The target is a MoaD/ThiS family protein from a Nitrospirota bacterium: MSVIVLIPAVFQNITGYKEKIECSSGSILDIINQLEGAFPGISEKLVEHGNIKKFINIYINDKDIRFLSRQNTVAKDGDIIMIIPAVSEG

The starting binder is a nanobody (VHH) of 113 residues: DVQLVESGGGLVQPGGSLRLSCAASESSFPRGMVAWYRQGPGEQRELVAVIFGEGFQWYADSVKGRFTISRDNAKNMVYLLMSNLRPEDTAVYYCNRSRSSPWGQGTQVTVSS

Modelled complex:
């Protein structure tokens, strides 16, 4: 059983055009590290100095991690993590 | 916690269209994530499409460009519009909000020539 991470279109070139990635449960930072291990370059789009970038929103199901424990929020098996960049990425 | 009910399935020929509906049993449909899943015969349930609020939509590659997820807040409904259906889309379709929410009975979609 695993956590599903939904990859926004703007980052899919880094993930080999995979739109979802299965990761082991853990903190959001752990999950970002798993993504970086599989797809080098993705963590620099998501974090800066160990913190989630200001223009990156991350949700576990329907809850924004900024109102939980931020990058230390723990995702459990069966959770869906959504990475939603600011729309001005154009 | 909101109980969701699926409807709108049926038998359709390849290339056809169907619109599935996902309704809340409560009078208000909380803003948040709603996901459509499907399960083919002997298969694991797989994530097909997600909508969160009005601005985020996600689709599995197998349905991208053919399926559209949408929300009608006035009617408290989430829809999955399926176009250009293929036999591989044959499955029971479910909508759900979270891992702790009970699964509904689903709605059968059968695509056959």
């Amino acid at each position: 059983m695993s956590v599903i991470v939904l990859i926004p279109a703007v980052f899919q070139n880094i993930t080999g055009y995979k739109e979802k990635i299965e990761c082991s449960s853990g903190s959001i930072l752990d999950i970002i590290n798993q993504l970086e291990g599989a797809f080098p370059g993705i963590s620099e789009k998501l974090v800066e100095h160990g913190n989630i970038k200001k223009f990156i929103n991350i949700y576990i199901n329907d809850k924004d991690i900024r109102f939980l424990s931020r990058q230390n929020t723990v995702a459990k098996d069966g959770d869906i993590i959504m990475i939603i960049p600011a729309v001005s990425e154009g | 916690d909101v109980q969701l009910v699926e409807s709108g399935g049926g038998l359709v020929q390849p290339g056809g269209s169907l619109r599935l509906s996902c309704a809340a049993s409560e009078s208000s449909f909380p803003r948040g994530m709603v996901a459509w899943y499907r399960q083919g015969p002997g298969e694991q349930r797989e994530l097909v499409a997600v909508i969160f609020g009005e601005g985020f939509q996600w689709y599995a590659d197998s349905v991208k460009g053919r399926f559209t997820i949408s929300r009608d807040n006035a009617k408290n409904m989430v829809y999955l519009l399926m176009s250009n259906l293929r036999p591989e889309d044959t499955a029971v379709y479910y909508c759900n909000r979270s891992r702790s929410s009970p699964w509904g009975q689903g709605t059968q979609v059968t695509v056959s020539s």

The site lies across the target's strands, where Ile4, Leu6, Tyr59, Ile80, Met82 and Ile84 offer a largely hydrophobic surface. Nearby target loops add polar residues, including Glu19, Asn61 and Asp62. The binder meets this surface with its three CDR loops and framework Leu47. Numbering is sequential along each chain and follows no antibody scheme.

All structures and binding outcomes here come from computed models, not measurements. Each variant is compared with the parent sequence, meaning the best design up to that point.

## Variant 1

What does W58N do in the binder's CDR2?

Prediction: Predicted affinity decreases. Binder Trp58 rests against target Leu6, Glu19 and Lys20 and hydrogen-bonds to the Glu19 backbone. With asparagine, no reliable binding arrangement emerges, possibly because a small amide cannot cover the same surface.

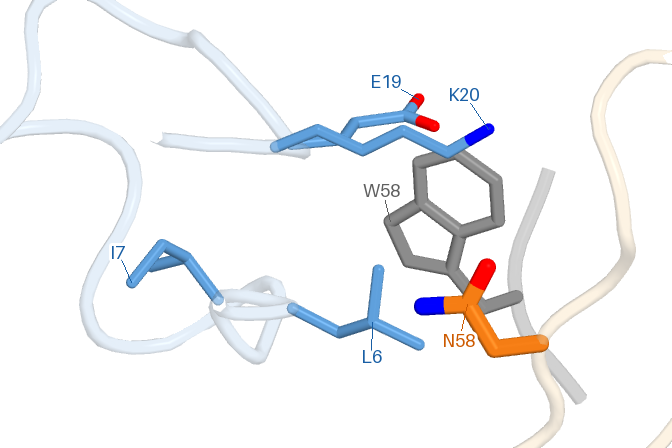
W58N is shown with the old side chain gray, the new one orange, and target Leu6, Ile7, Glu19 and Lys20 blue. Only one of the repeated predictions is pictured each time, with dashes for its possible hydrogen bonds; a bond that most other predictions lack is treated as absent in the text.

## Variant 2

How does V50F in CDR2 fare together with R99E in CDR3?

Prediction: The pair is disfavored by the calculation. In the parent sequence, Val50 touches target Leu6, while binder Arg99 lies against target Lys76 and Gly78 and forms a salt bridge with Asp79. The variant cannot be placed with confidence. Crowding by phenylalanine or repulsion between glutamate and target Asp79 could each contribute.

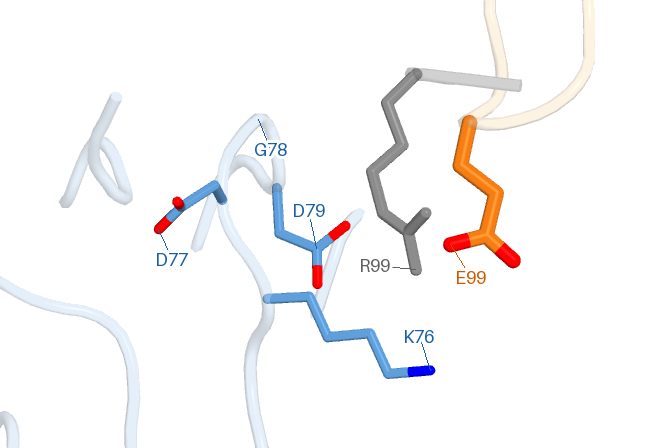
R99E is laid onto the parent's pose beside target Lys76, Asp77, Gly78 and Asp79.

## Variant 3

What if CDR2 takes a leucine, with W58L?

Prediction: Predicted binding is weaker. Leucine is hydrophobic, but lacks both the broad ring that covers target Leu6, Glu19 and Lys20 and the NH that bonds to the Glu19 backbone. The binder's placement becomes uncertain, suggesting that hydrophobicity alone is insufficient here.

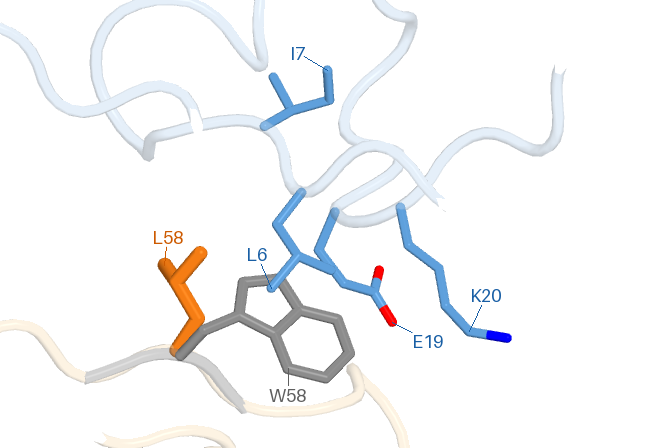
W58L appears with target Leu6, Ile7, Glu19 and Lys20.

## Variant 4

What is the effect of F52V in CDR2?

Prediction: The change is predicted to be about neutral, and the parent sequence stays. Valine keeps phenylalanine's contacts with target Tyr59, Met82 and Ile84, but not Asp62. Elsewhere, binder Leu47 and Phe56 pick up target Leu6 and Pro85, respectively, while binder Met33 and Arg99 let go of target Met82 and Lys76. An aromatic ring appears dispensable at this position.

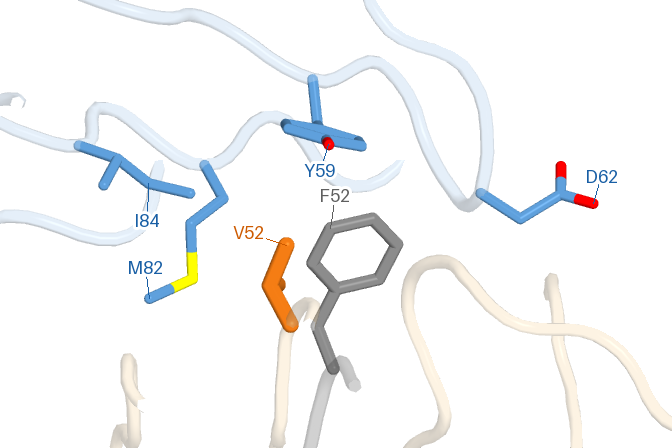
F52V is drawn with target Tyr59, Asp62, Met82 and Ile84.

## Variant 5

What follows from G32A in CDR1 with F52Y in CDR2?

Prediction: The combination is computed to be unfavorable. Binder Gly32 only grazes target Asp62, whereas binder Phe52 sits against target Tyr59, Asp62, Met82 and Ile84. The variant yields no dependable complex. A hydroxyl may be awkward on this mostly nonpolar patch, but its effect cannot be separated from alanine's.

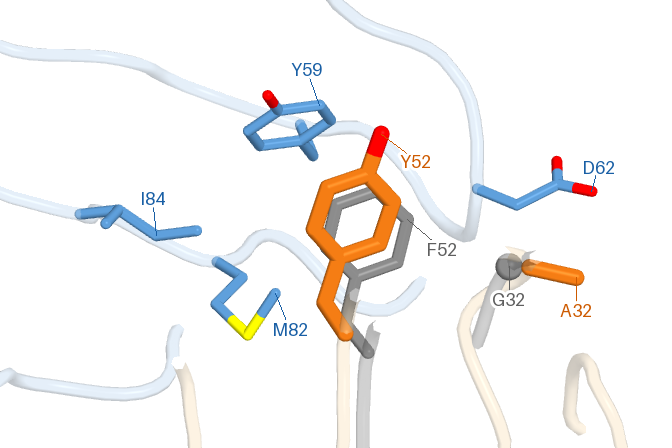
F52Y and G32A are shown near target Tyr59, Asp62, Met82 and Ile84.

## Variant 6

How does the binder respond to R99T in CDR3?

Prediction: Predicted affinity decreases, and the model settles on no clear orientation. Threonine is short and uncharged, so it probably cannot replace arginine's salt bridge to target Asp79 or its reach along Lys76 and Gly78.

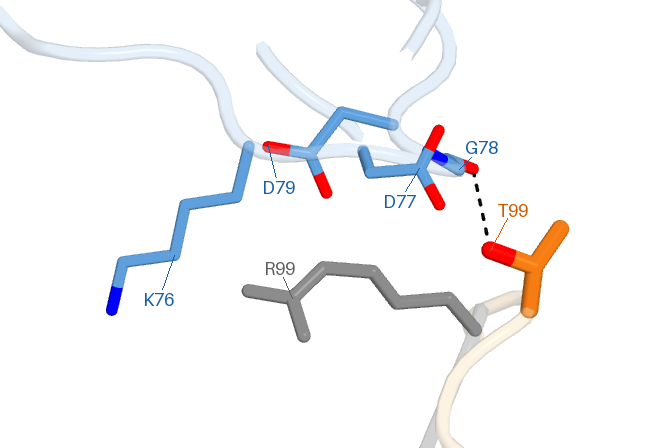
R99T appears beside target Lys76, Asp77, Gly78 and Asp79.

## Variant 7

What does R97K do in CDR3?

Prediction: Predicted binding is essentially unchanged, and the change is not carried forward. Lysine makes a salt bridge to target Asp62 just as arginine does, so either positive side chain seems to serve.

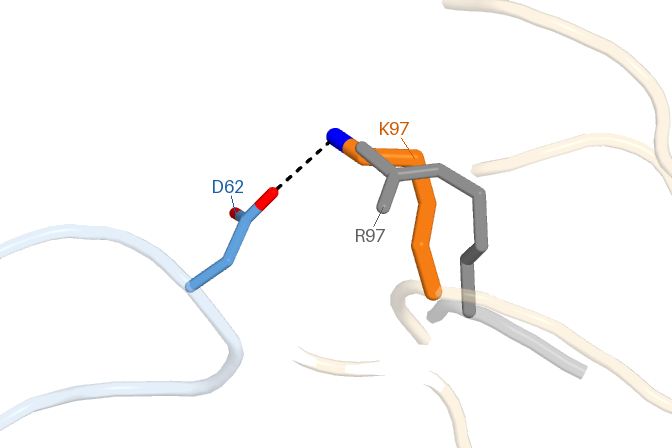
R97K is drawn with target Asp62.

## Variant 8

What happens when W58V and Y59K in CDR2 join R97K in CDR3?

Prediction: The trio is predicted to be deleterious. Valine removes the ring that covers target Leu6, Glu19 and Lys20, while the replaced binder Tyr59 only brushes target Glu19. No trustworthy pose results. Since R97K alone is tolerated and other Trp58 replacements fare poorly, W58V is the likeliest cause, though it is not isolated.

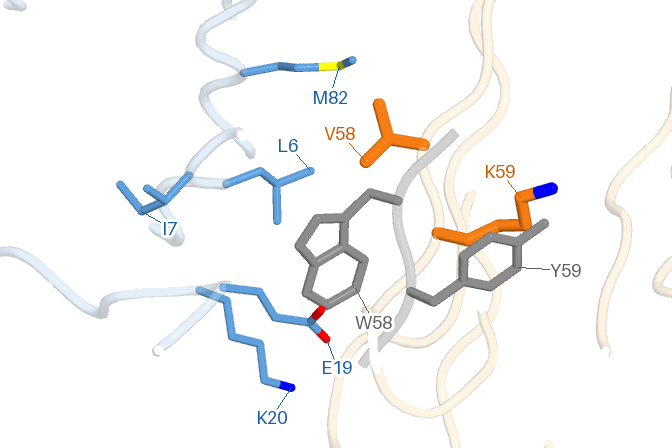
W58V and Y59K are shown with target Leu6, Ile7, Glu19, Lys20 and Met82.

## Variant 9

How do R31N and M33H in CDR1 fare with F52L in CDR2?

Prediction: Predicted affinity increases, and this becomes the parent sequence. Binder Asn31 lightly touches target Asp62, where arginine had no steady partner. Binder His33 keeps methionine's contact with target Asn61 but not Ile80 or Met82, and binder Leu52 retains target Tyr59 and Met82 while leaving Asp62 and Ile84.

The pose also shifts. Binder Leu47 gains a backbone hydrogen bond to target Lys20, binder Val50 moves from target Leu6 to Met82, and binder Arg99 bonds to target Ser2. The binder gives up its Trp58 hydrogen bond and its Arg97 salt bridge. The gain may come from this reseating, and no single change can take the credit.

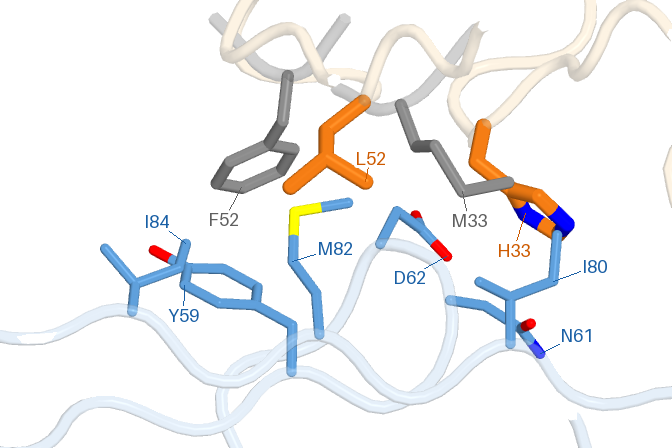
F52L and M33H appear among target Tyr59, Asn61, Asp62, Ile80, Met82 and Ile84.

## Variant 10

What is the effect of R99L in CDR3?

Prediction: Predicted binding is much weaker. In the shifted parent, Arg99 hydrogen-bonds to target Ser2, leans on Ile4 and pairs with the charge of Glu22. Leucine can supply neither polar interaction, which may explain why no convincing complex forms.

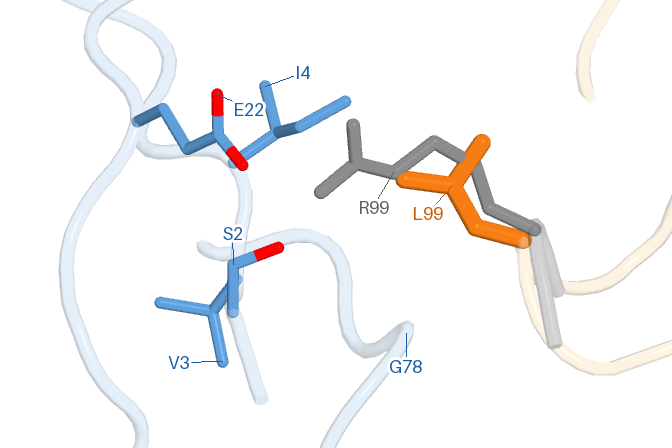
R99L is shown with target Ser2, Val3, Ile4, Glu22 and Gly78.

## Variant 11

What if the neighboring CDR3 position changes, with S98V?

Prediction: The calculation strongly disfavors it. Binder Ser98 merely skims target Asp77 and Gly78, yet valine leaves the pose unresolved. Such light contacts do not explain the size of the loss, though a branched nonpolar group may suit this polar loop poorly.

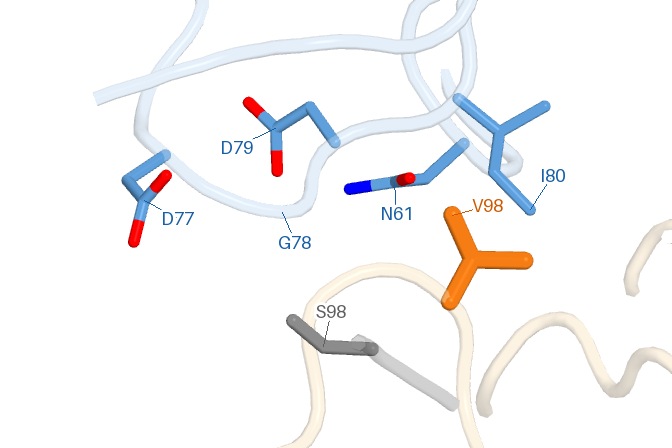
S98V is laid onto the parent's pose near target Asn61, Asp77, Gly78, Asp79 and Ile80.

## Variant 12

How does the binder respond to G53S in CDR2?

Prediction: The change is computed to be favorable and joins the parent sequence. Glycine hardly reaches target Asp62, whereas serine engages it through both backbone and side-chain hydrogen bonding. A small hydroxyl donor suits a carboxylate, which plausibly accounts for the gain.

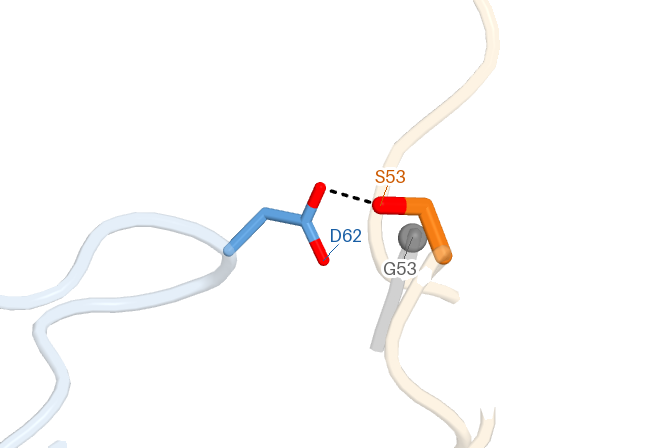
G53S is drawn beside target Asp62.

## Variant 13

What follows from G32S in CDR1 with W58F in CDR2?

Prediction: Predicted affinity decreases sharply. In the parent sequence, Gly32 just grazes target Asp62, and binder Trp58 still covers target Leu6, Glu19 and Lys20, now without its hydrogen bond. The variant has no reliable placement. Together with the earlier replacements, this suggests that tryptophan's size matters, although G32S may contribute.

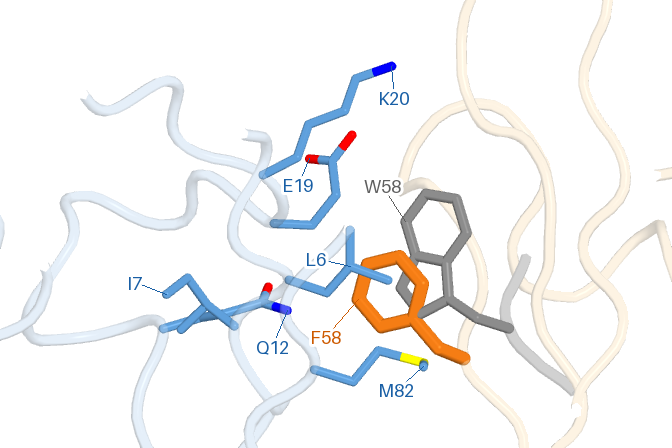
W58F appears with target Leu6, Ile7, Gln12, Glu19, Lys20 and Met82.

## Variant 14

What do S98L and S100H do together in CDR3?

Prediction: They are predicted to be highly deleterious. In the parent sequence, both serines lie by target Asp77, with binder Ser100 hydrogen-bonded to its backbone. The variant docks differently, placing binder Leu98 on target Leu6 and Met82 and binder His100 faintly against target Ile84. The new hydrophobic contacts apparently do not make up for the lost arrangement.

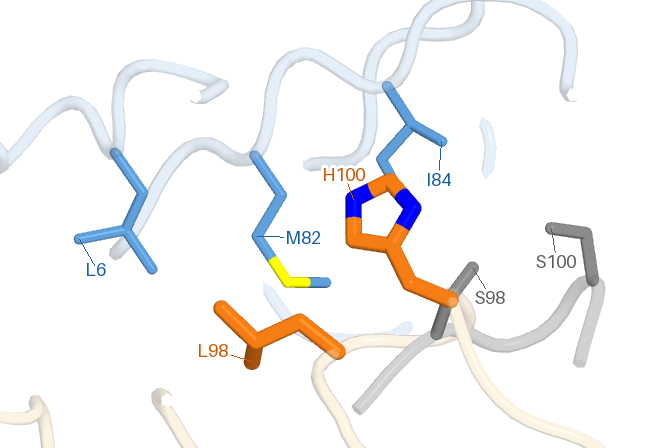
S100H and S98L are shown with target Leu6, Met82 and Ile84, with the old binder laid onto the new pose.

## Variant 15

How does G32T in CDR1 fare with Y59W in CDR2?

Prediction: Predicted affinity stays about the same, and neither change is kept. Like the residues they replace, binder Thr32 and Trp59 only brush target Asp62 and Glu19, respectively. Both positions seem peripheral enough to accept these larger side chains.

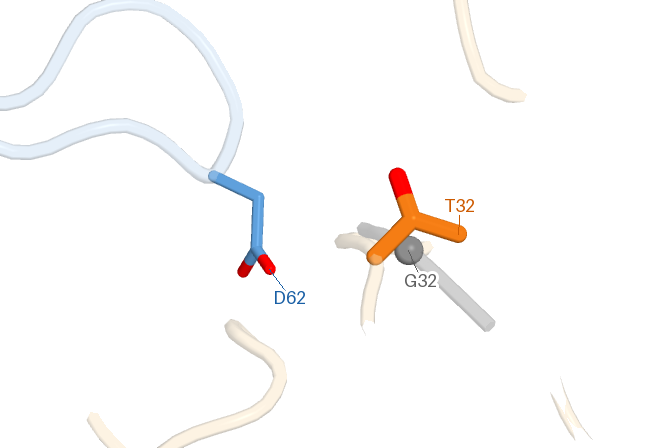
G32T is drawn near target Asp62.

## Variant 16

What if CDR3 takes a glutamine, with R99Q?

Prediction: The change is computed to be very unfavorable. Glutamine can form hydrogen bonds, but lacks the charge and length with which arginine engages target Ser2, Ile4 and Glu22. No well-defined pose emerges, so polarity alone appears insufficient.

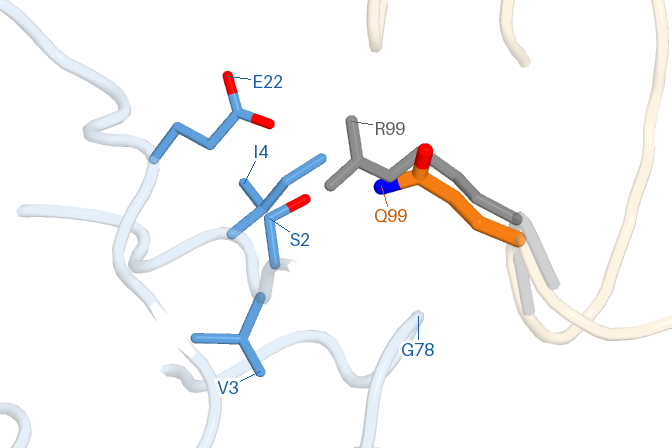
R99Q appears with target Ser2, Val3, Ile4, Glu22 and Gly78.

## Variant 17

What happens when G32N in CDR1 accompanies F56I in CDR2?

Prediction: Predicted binding is stronger, and both changes are kept. Binder Asn32, like glycine, scarcely meets target Asp62. Binder Ile56 preserves phenylalanine's contact with target Ile84 and adds target Tyr59. The branched side chain may fit this hydrophobic patch better, although neither change is tested alone.

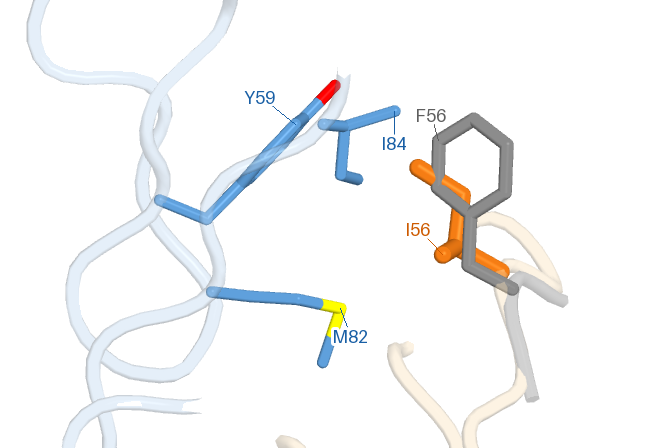
F56I is shown with target Tyr59, Met82 and Ile84.

## The resulting design

Variant 17 is the best design overall, with predicted binding far stronger than at the start. It carries R31N, G32N, M33H, F52L, G53S and F56I, and its interface is modeled with confidence.

Its sequence is: DVQLVESGGGLVQPGGSLRLSCAASESSFPNNHVAWYRQGPGEQRELVAVILSEGIQWYADSVKGRFTISRDNAKNMVYLLMSNLRPEDTAVYYCNRSRSSPWGQGTQVTVSS

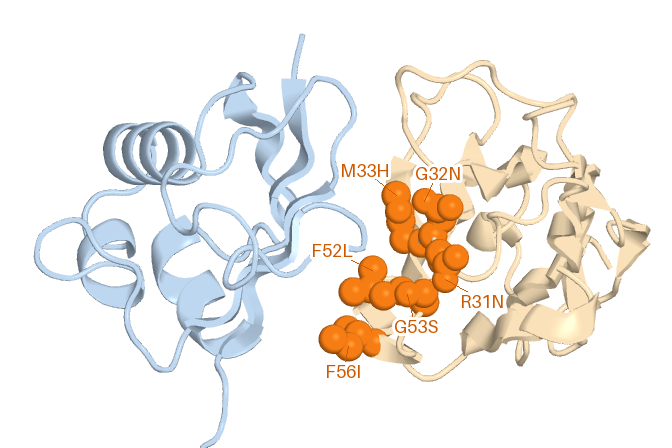
The whole final complex shows the target in pale blue and the binder in pale orange, with side chains that differ from the start as orange spheres.

## What does this target want from a binder?

The predictions favor hydrophobic cover for the target's strands. Binder Trp58 spans target Leu6, Glu19, Lys20 and Met82, and every variant replacing it is disfavored. Binder Leu47 covers target Ile4, Leu6 and Ile80, while the binder's aliphatic Val50, Leu52 and Ile56 share the patch formed by target Tyr59, Met82 and Ile84.

Around that center, they favor matched polar partners. Binder position 99 calls for a long, positive arginine reaching target Ser2 and Glu22. Small hydroxyl side chains suit the target's loops, with binder Ser53 bonding to target Asp62, and binder Ser98 and Ser100 to target Gly78 and Asp77. In the final model, binder His33 also rests on target Asn61 and Asp62, and binder Glu46 and Glu54 engage target Lys20 and Tyr59, though neither glutamate is varied.

The calculations leave some freedom at binder positions 32, 59 and 97. They argue against shrinking Trp58, giving up Arg99's charge and reach, or putting bulky hydrophobic side chains at position 98 of CDR3.